Nanobody designs against a putative metal-sulfur cluster biosynthetic enzyme from Candidatus Bathyarchaeota

Target sequence: MVEVNGLSEVERELYERLKEVVDPEFGFSIVERGLIDEIEVKGDKAKIVYHLTVPFCPPVFALHIGREIKRKALSISGVKEVEVRVQGHIQEEEINKALKEGE

Starting nanobody sequence: QVQLVESGGGLVQAGGSLRLSCAASGFTSDNYDDWWYRQAPGKEREWVAAIIPSFNSTWYADSVKGRFTISRDNAKNTVYLQMNSLKPEDTAVYYCNVYYVDEGGRSKDYWGQGTQVTVSA

The predicted pose of the binder on its target:
Amino acid sequence: MVEVNGLSEVERELYERLKEVVDPEFGFSIVERGLIDEIEVKGDKAKIVYHLTVPFCPPVFALHIGREIKRKALSISGVKEVEVRVQGHIQEEEINKALKEGE
Amino acid sequence: QVQLVESGGGLVQAGGSLRLSCAASGFTSDNYDDWWYRQAPGKEREWVAAIIPSFNSTWYADSVKGRFTISRDNAKNTVYLQMNSLKPEDTAVYYCNVYYVDEGGRSKDYWGQGTQVTVSA
Repeated sequence: MVEVNGLSEVERELYERLKEVVDPEFGFSIVERGLIDEIEVKGDKAKIVYHLTVPFCPPVFALHIGREIKRKALSISGVKEVEVRVQGHIQEEEINKALKEGE
Repeated sequence: QVQLVESGGGLVQAGGSLRLSCAASGFTSDNYDDWWYRQAPGKEREWVAAIIPSFNSTWYADSVKGRFTISRDNAKNTVYLQMNSLKPEDTAVYYCNVYYVDEGGRSKDYWGQGTQVTVSA
């Protein structure tokens, strides 16, 4: 779970934008439900790690959330590349491949 | 350059059917995810249906499950949304979305302009 006081200014801006990402199954903010595990912005690159409410959620929910995270991160001025990774899911390798194709 | 063109919207009476099409052009690969979203006036955009080839599966939002069917014709590079048993609450602008990560690891996120579906009581 991300500690807000340890975030840089740009990382706090991203955290605030991520509050807008809603879990389509339950309708809550992923930030307010504590699903963000890591936020890091270095230069023009952002990295976000998240989890889901349960490790066996259908992949469609994980992909929707991960893509919304990526969309919000790319809206931050100066961010050009975004890595979004899910952790703690039984299909995390396949989901992460779909989020970051081309490795 | 990639273009997505939705068609097939219109006015229909409750209980009726429509088939939406999303024709894609400018793609160099047919390995991409297709999503349908919708947005009613004054409401936030919501997910409706998806084809995700990497999981060889289709999924539907609970509000449309059993009534809507998503399908894809790779030869025509076109995705379809068959909407049956339409209700007034299905009234919205429907958007086609294509998402994939290219060979350089960059996300490509394309949206159509939308097609209006209106379901009258």

The site was mainly helical, with residues numbered sequentially along each chain rather than by an antibody scheme. At one end, the target's Pro59, Val60, Leu63 and Ile95 offered a hydrophobic surface to the binder's CDR2. Nearby, the target's Arg67, Lys70 and Arg71 formed a basic stretch facing CDR3, which also reached the target's C-terminal end at Lys100. All structures and binding effects were computed rather than measured, and may be mistaken.

The first design, S54R+F55L+V101T, ranked lower than the start. The binder's Phe55 in CDR2 had rested on the target's Pro59, Leu63, Glu94 and Ile95, and its Val101 in CDR3 on target Lys100, while Ser54 had no lasting contact. The variant could not be docked reliably, so its contacts offered no explanation.

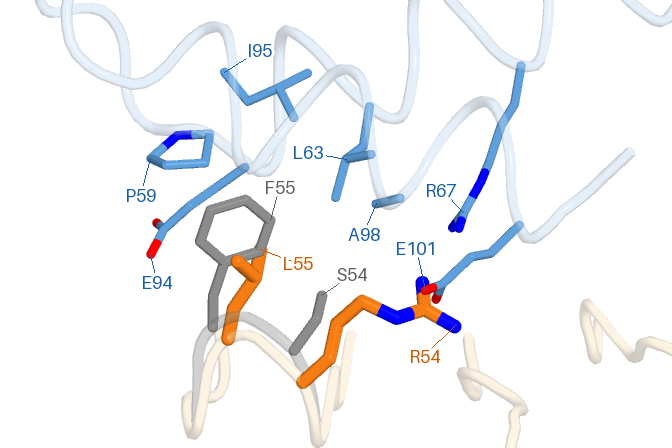
F55L and S54R near target Pro59, Leu63, Glu94 and Ile95, with old side chains in gray, new ones in orange and target residues in blue. In every panel, a dashed line is a polar contact in that particular model; the text goes by what most predictions agree on, which may be fewer bonds.

With S54D+V101L+R106V, predicted binding was weaker than at the start. Of the replaced residues, only Val101 had steadily touched the target. The changes made the binder more negative, which may suit the target's acidic residues near these loops poorly, but no dependable pose emerged to check this.

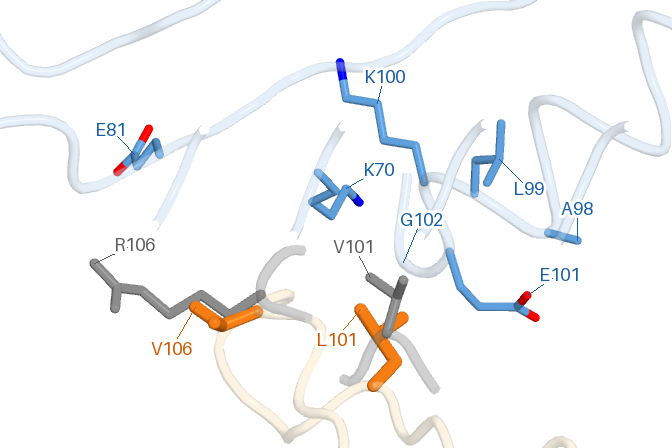
V101L and R106V laid onto the earlier pose, near target Lys70, Glu81 and Lys100.

Y99M+V101T+S107A, all in CDR3, was predicted to improve binding and became the current lead. Where Tyr99 had lain against target Arg67 alone, the flexible Met99 reached Arg67, Lys70 and Arg71, whose long aliphatic stems can accommodate a nonpolar neighbor. Thr101 replaced valine's packing with a hydrogen bond to the target's Lys100 backbone. Ala107 gave up serine's hydrogen bond to target Lys70 and packed against Lys70 and Leu74. The pose also shifted, with binder Asn97 gaining a hydrogen bond to target Arg67 and binder Asp33 losing its salt bridge there, so no single change could be credited.

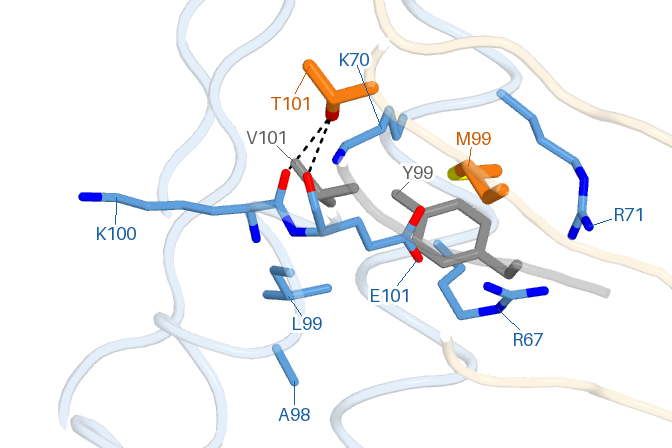
Y99M and V101T beside target Arg67, Lys70, Arg71 and Lys100.

F55Q+Y100D+R106F ranked far below the current lead. Glutamine put a polar amide where Phe55 had covered hydrophobic surface, and aspartate put a negative charge where Tyr100 had grazed target Glu101 and Gly102. Arg106 had only brushed target Lys80. The first two changes looked chemically unfavorable, though the variant's placement was too uncertain to confirm it.

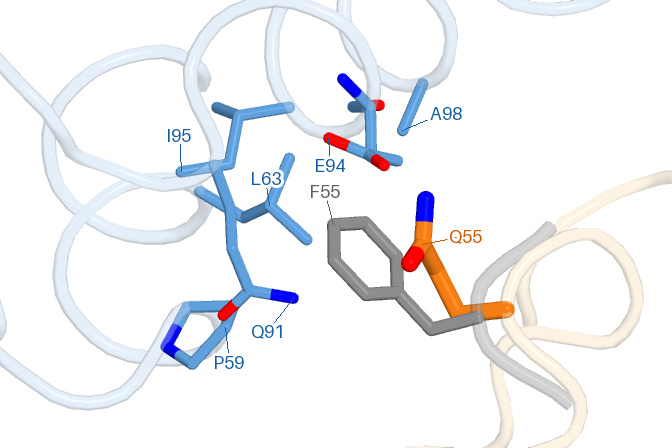
F55Q laid onto the earlier pose, among target Pro59, Leu63, Glu94 and Ile95.

With W59F+Y100R the modelled interface improved, and both changes were carried forward. Phe59 in CDR2 kept tryptophan's packing on target Pro59 and Val60. Arg100 turned tyrosine's marginal contact into packing and a backbone hydrogen bond with target Gly102. A long, positive hydrogen-bond donor plausibly suited the target's acidic tail.

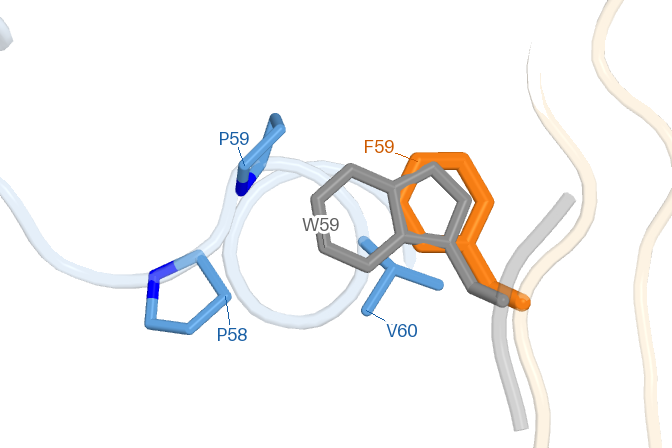
W59F beside target Pro58, Pro59 and Val60.

D30S+S54R+D102Y was predicted to stabilize the complex and took over as the current lead. Ser54 had hardly reached target Ala98, whereas Arg54 lay along Glu94, Lys97 and Ala98 and formed salt bridges with Glu94 and Glu101, despite the like charge of Lys97. Neither replaced aspartate had a steady contact; Ser30 made none either, and Tyr102 only skimmed target Glu103. The arginine was the most visible gain, although removing negative charge may also have helped. S54R and V101T were now both in the lead, casting suspicion on F55L in the first design.

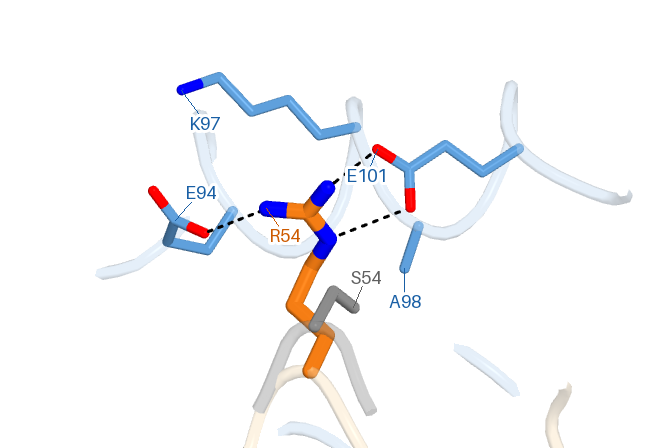
S54R with target Glu94, Lys97, Ala98 and Glu101.

For F55Y+M99Q+G104N, predicted binding was much weaker. Tyrosine added a hydroxyl to the ring sitting on the target's hydrophobic patch, and glutamine replaced the methionine spanning its basic stretch. Gly104 had been just within reach of target Glu81. Added polarity at either packing site might have been costly, but no credible pose was found.

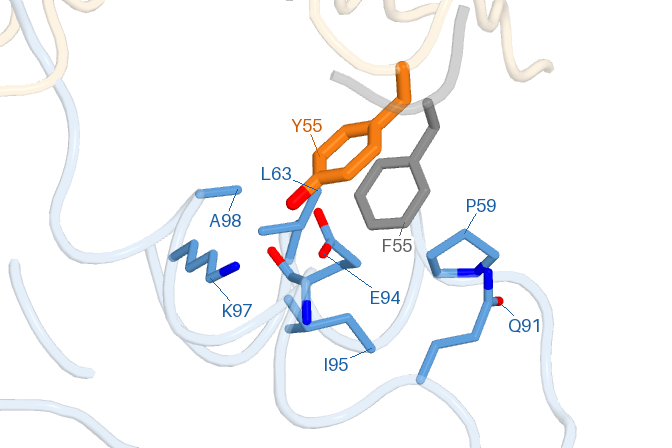
F55Y laid onto the earlier pose, near target Pro59, Leu63, Glu94 and Ile95.

The single change G104S in CDR3 ranked higher and became the current lead. Serine, like glycine, scarcely touched target Glu81, so direct contact did not explain the gain. Elsewhere, binder Thr101 gained a hydrogen bond to the target's Gly102 backbone, and binder Glu103 paired backbone to backbone with target Lys100, while binder Arg54 lost its bridge to target Glu101. Serine may have steadied the loop in a shape that fitted the target's tail.

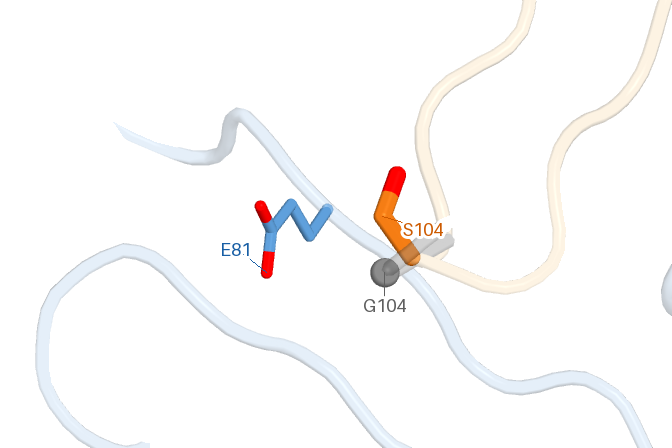
G104S next to target Glu81.

N56G+F59W left predicted binding essentially unchanged and was not kept. Position 56 in CDR2 had no persistent contact before or after. Trp59 added target Pro58 to the Pro59 and Val60 that phenylalanine had covered, with no evident benefit. Either ring seemed acceptable, which pointed to Y100R as the likelier source of the earlier gain with W59F.

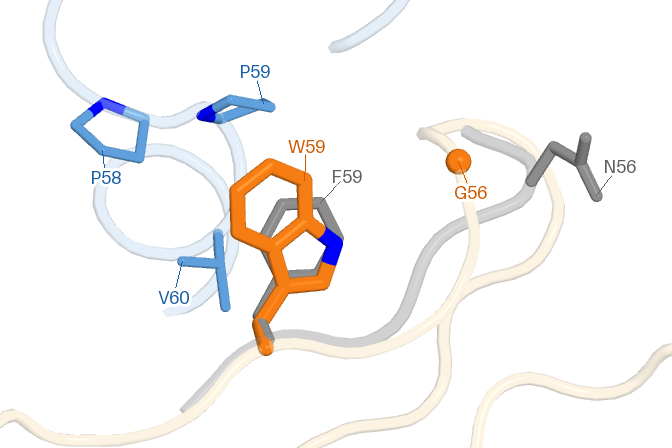
F59W and N56G, with target Pro58, Pro59 and Val60.

With F55L+F59W the modelled interface deteriorated sharply. Leu55 held only target Pro59, giving up Leu63, Glu94 and Ile95, and Trp59 held only Val60. The neighboring binder Arg54 lost its salt bridge to target Glu94. Since F59W had been tolerated in the previous design, the smaller side chain at 55 was the likelier cause.

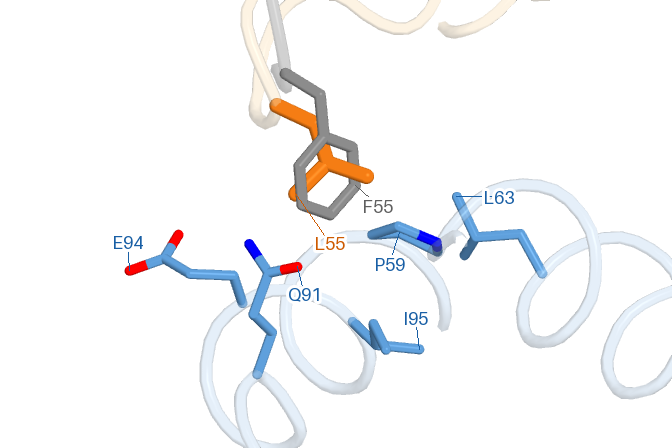
F55L near target Pro59, Leu63, Gln91, Glu94 and Ile95.

N31K+D34N+F55L was predicted to impair binding. In CDR1, Lys31 lost asparagine's faint contact with target Glu103, and position 34 made no stable contact in either form. Leu55 again reached only target Pro59, and binder Ile52 came away from target Val60, suggesting that CDR2 sat less snugly without the ring.

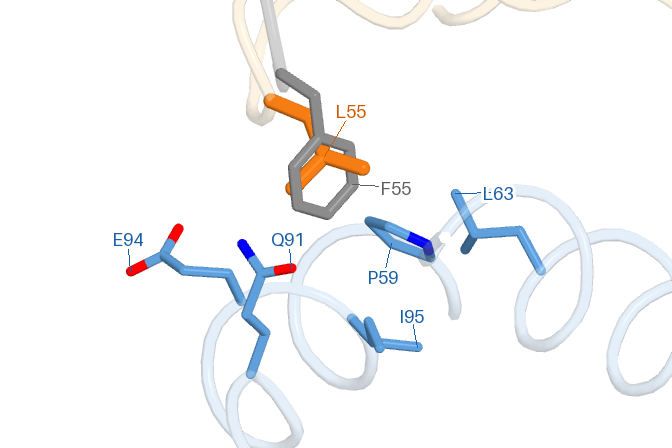
F55L with target Pro59, Leu63 and Ile95.

N31K+F55L+F59W ranked much lower than the current lead. Lys31 again found no partner, and Leu55 merely grazed target Pro59, Leu63 and Glu94. Trp59 covered target Pro58, Pro59 and Val60, but extra bulk there apparently could not replace the packing lost at 55. The bridge from binder Arg54 to target Glu94 also disappeared.

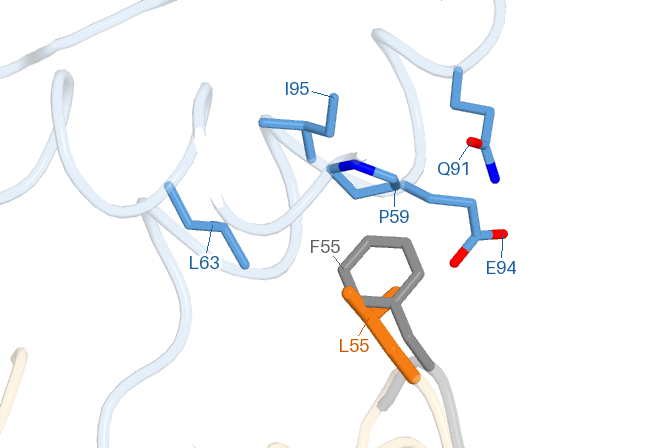
F55L facing target Pro59, Leu63 and Glu94.

F55L+T58P was predicted to destabilize the complex. Neither threonine nor proline at binder position 58 engaged the target, though proline could have altered the local backbone. Leu55 kept target Pro59 and Glu94 but missed Leu63 and Ile95, the aliphatic side chains that phenylalanine had reached.

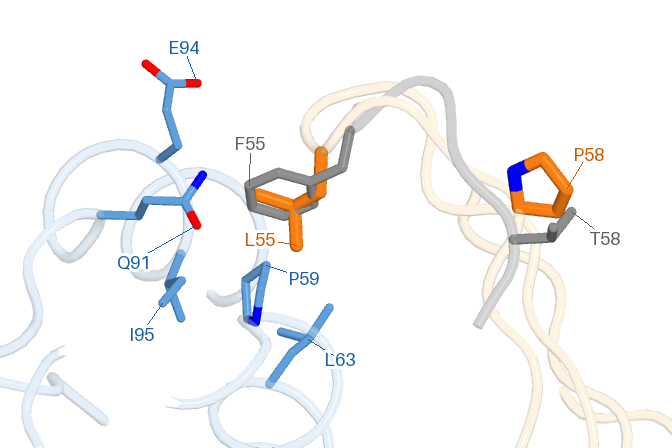
F55L and T58P, with target Pro59, Leu63, Glu94 and Ile95.

For T28R+R100H+G105S, predicted binding was far weaker. In the current lead, target Glu103 took a hydrogen bond from Thr28 in CDR1 and a salt bridge from Arg100. Arg28 made no lasting contact, and His100, shorter and mostly uncharged, kept packing but bonded to that glutamate's backbone instead. Ser105 preserved glycine's backbone hydrogen bond to target Val82 and added packing. The weakened hold on the target's tail was a plausible cause.

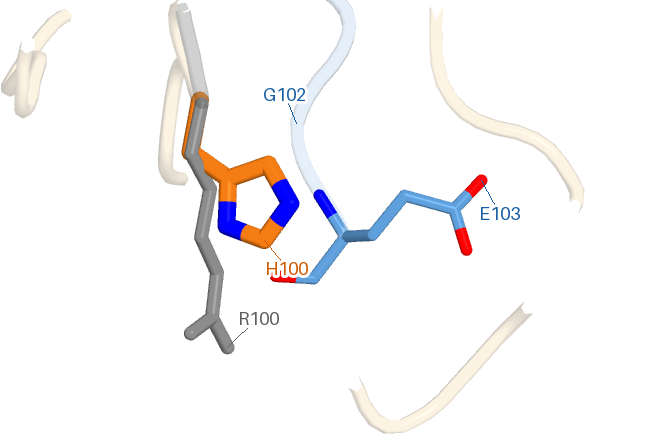
R100H beside target Gly102 and Glu103.

The modelled interface deteriorated markedly with N31Y+F55I+G105D. Tyr31 lost asparagine's slight contact with target Glu103, and the branched Ile55 only brushed target Pro59 and Glu94. Asp105 retained the backbone bond to target Val82 but brought its negative charge up against target Glu83. Poor packing and repulsion may both have contributed.

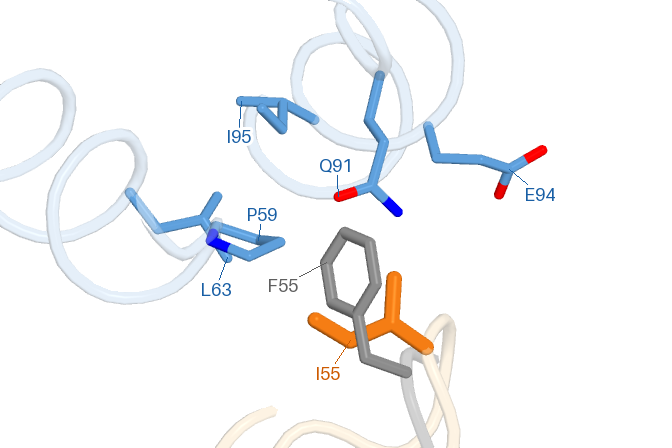
F55I among target Pro59, Leu63, Glu94 and Ile95.

F27N+Y32I+F55L ranked lower. In CDR1, position 27 had no steady contact before or after, and Ile32 skimmed target Gly102 where tyrosine had skimmed Glu103. Leu55 once more retained only target Pro59, and binder Glu103 lost its backbone pairing with target Lys100. The pattern again suggested that leucine covered too little of the patch.

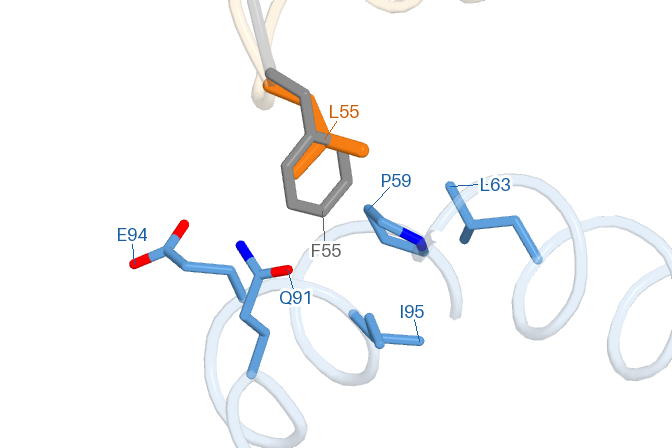
F55L alongside target Pro59, Leu63, Gln91 and Ile95.

F59L+N97D+D109Y was predicted to impair binding severely. It removed the ring on target Pro59 and Val60, changed the CDR3 asparagine that hydrogen-bonded to target Arg67 and Arg71, and took away the aspartate that formed a salt bridge with Arg71. An aspartate at 97 might have been expected to suit those arginines, but the variant had no trustworthy pose, so the effects could not be separated.

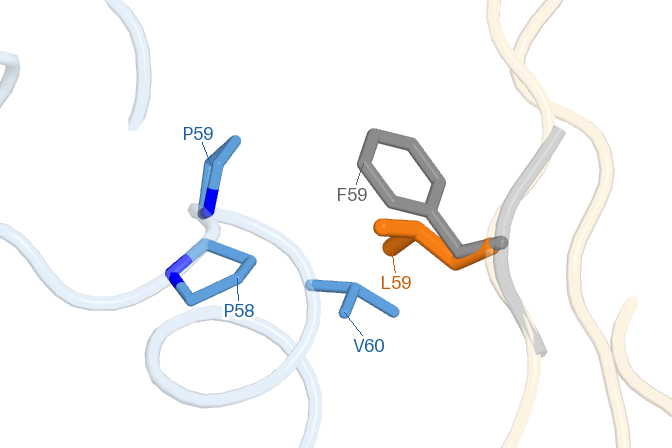
F59L laid onto the earlier pose, near target Pro58, Pro59 and Val60.

The best design overall was the lead reached with G104S, carrying D30S+S54R+W59F+Y99M+Y100R+V101T+D102Y+G104S+S107A. It ranked far higher than the start, and its interface was predicted with confidence.

Final nanobody sequence: QVQLVESGGGLVQAGGSLRLSCAASGFTSSNYDDWWYRQAPGKEREWVAAIIPRFNSTFYADSVKGRFTISRDNAKNTVYLQMNSLKPEDTAVYYCNVMRTYESGRAKDYWGQGTQVTVSA

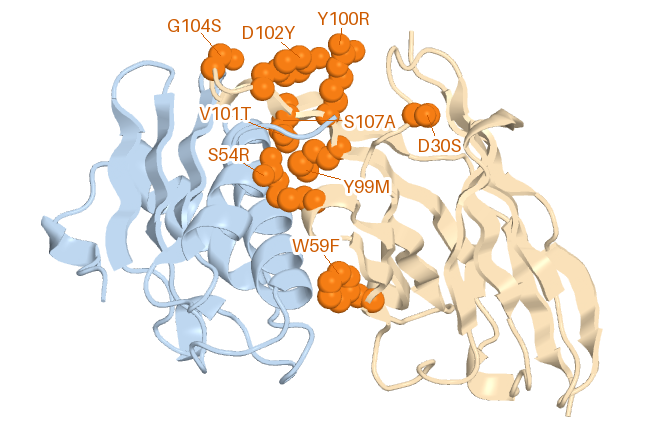
The final complex, with the target in pale blue, the binder in pale orange and side chains that differ from the start as orange spheres.

At the target's hydrophobic patch, the predictions favored phenylalanine at binder position 55 and an aromatic ring at 59, supported by binder Trp35, Trp47 and Ile52 around target Val60. Every design that replaced Phe55 ranked lower, although each also carried other changes. Along the target's basic stretch, they favored nonpolar Met99 and Ala107 together with the polar partners Asn97 and Asp109, while framework Arg45 paired with target Glu68.

Around the target's acidic residues, the favored binder had arginines at 54, 100 and 106, meeting target Glu94, Glu103 and Glu81 respectively. It also had threonine at 28 and 101 for hydrogen bonds to the target's tail, and serine at 104, probably for loop shape. The predictions argued for avoiding aliphatic or more polar replacements at 55 and, less firmly, the loss of positive charge at 100, an acid at 105 beside target Glu83, and disturbance of the binder's partners for target Arg67 and Arg71.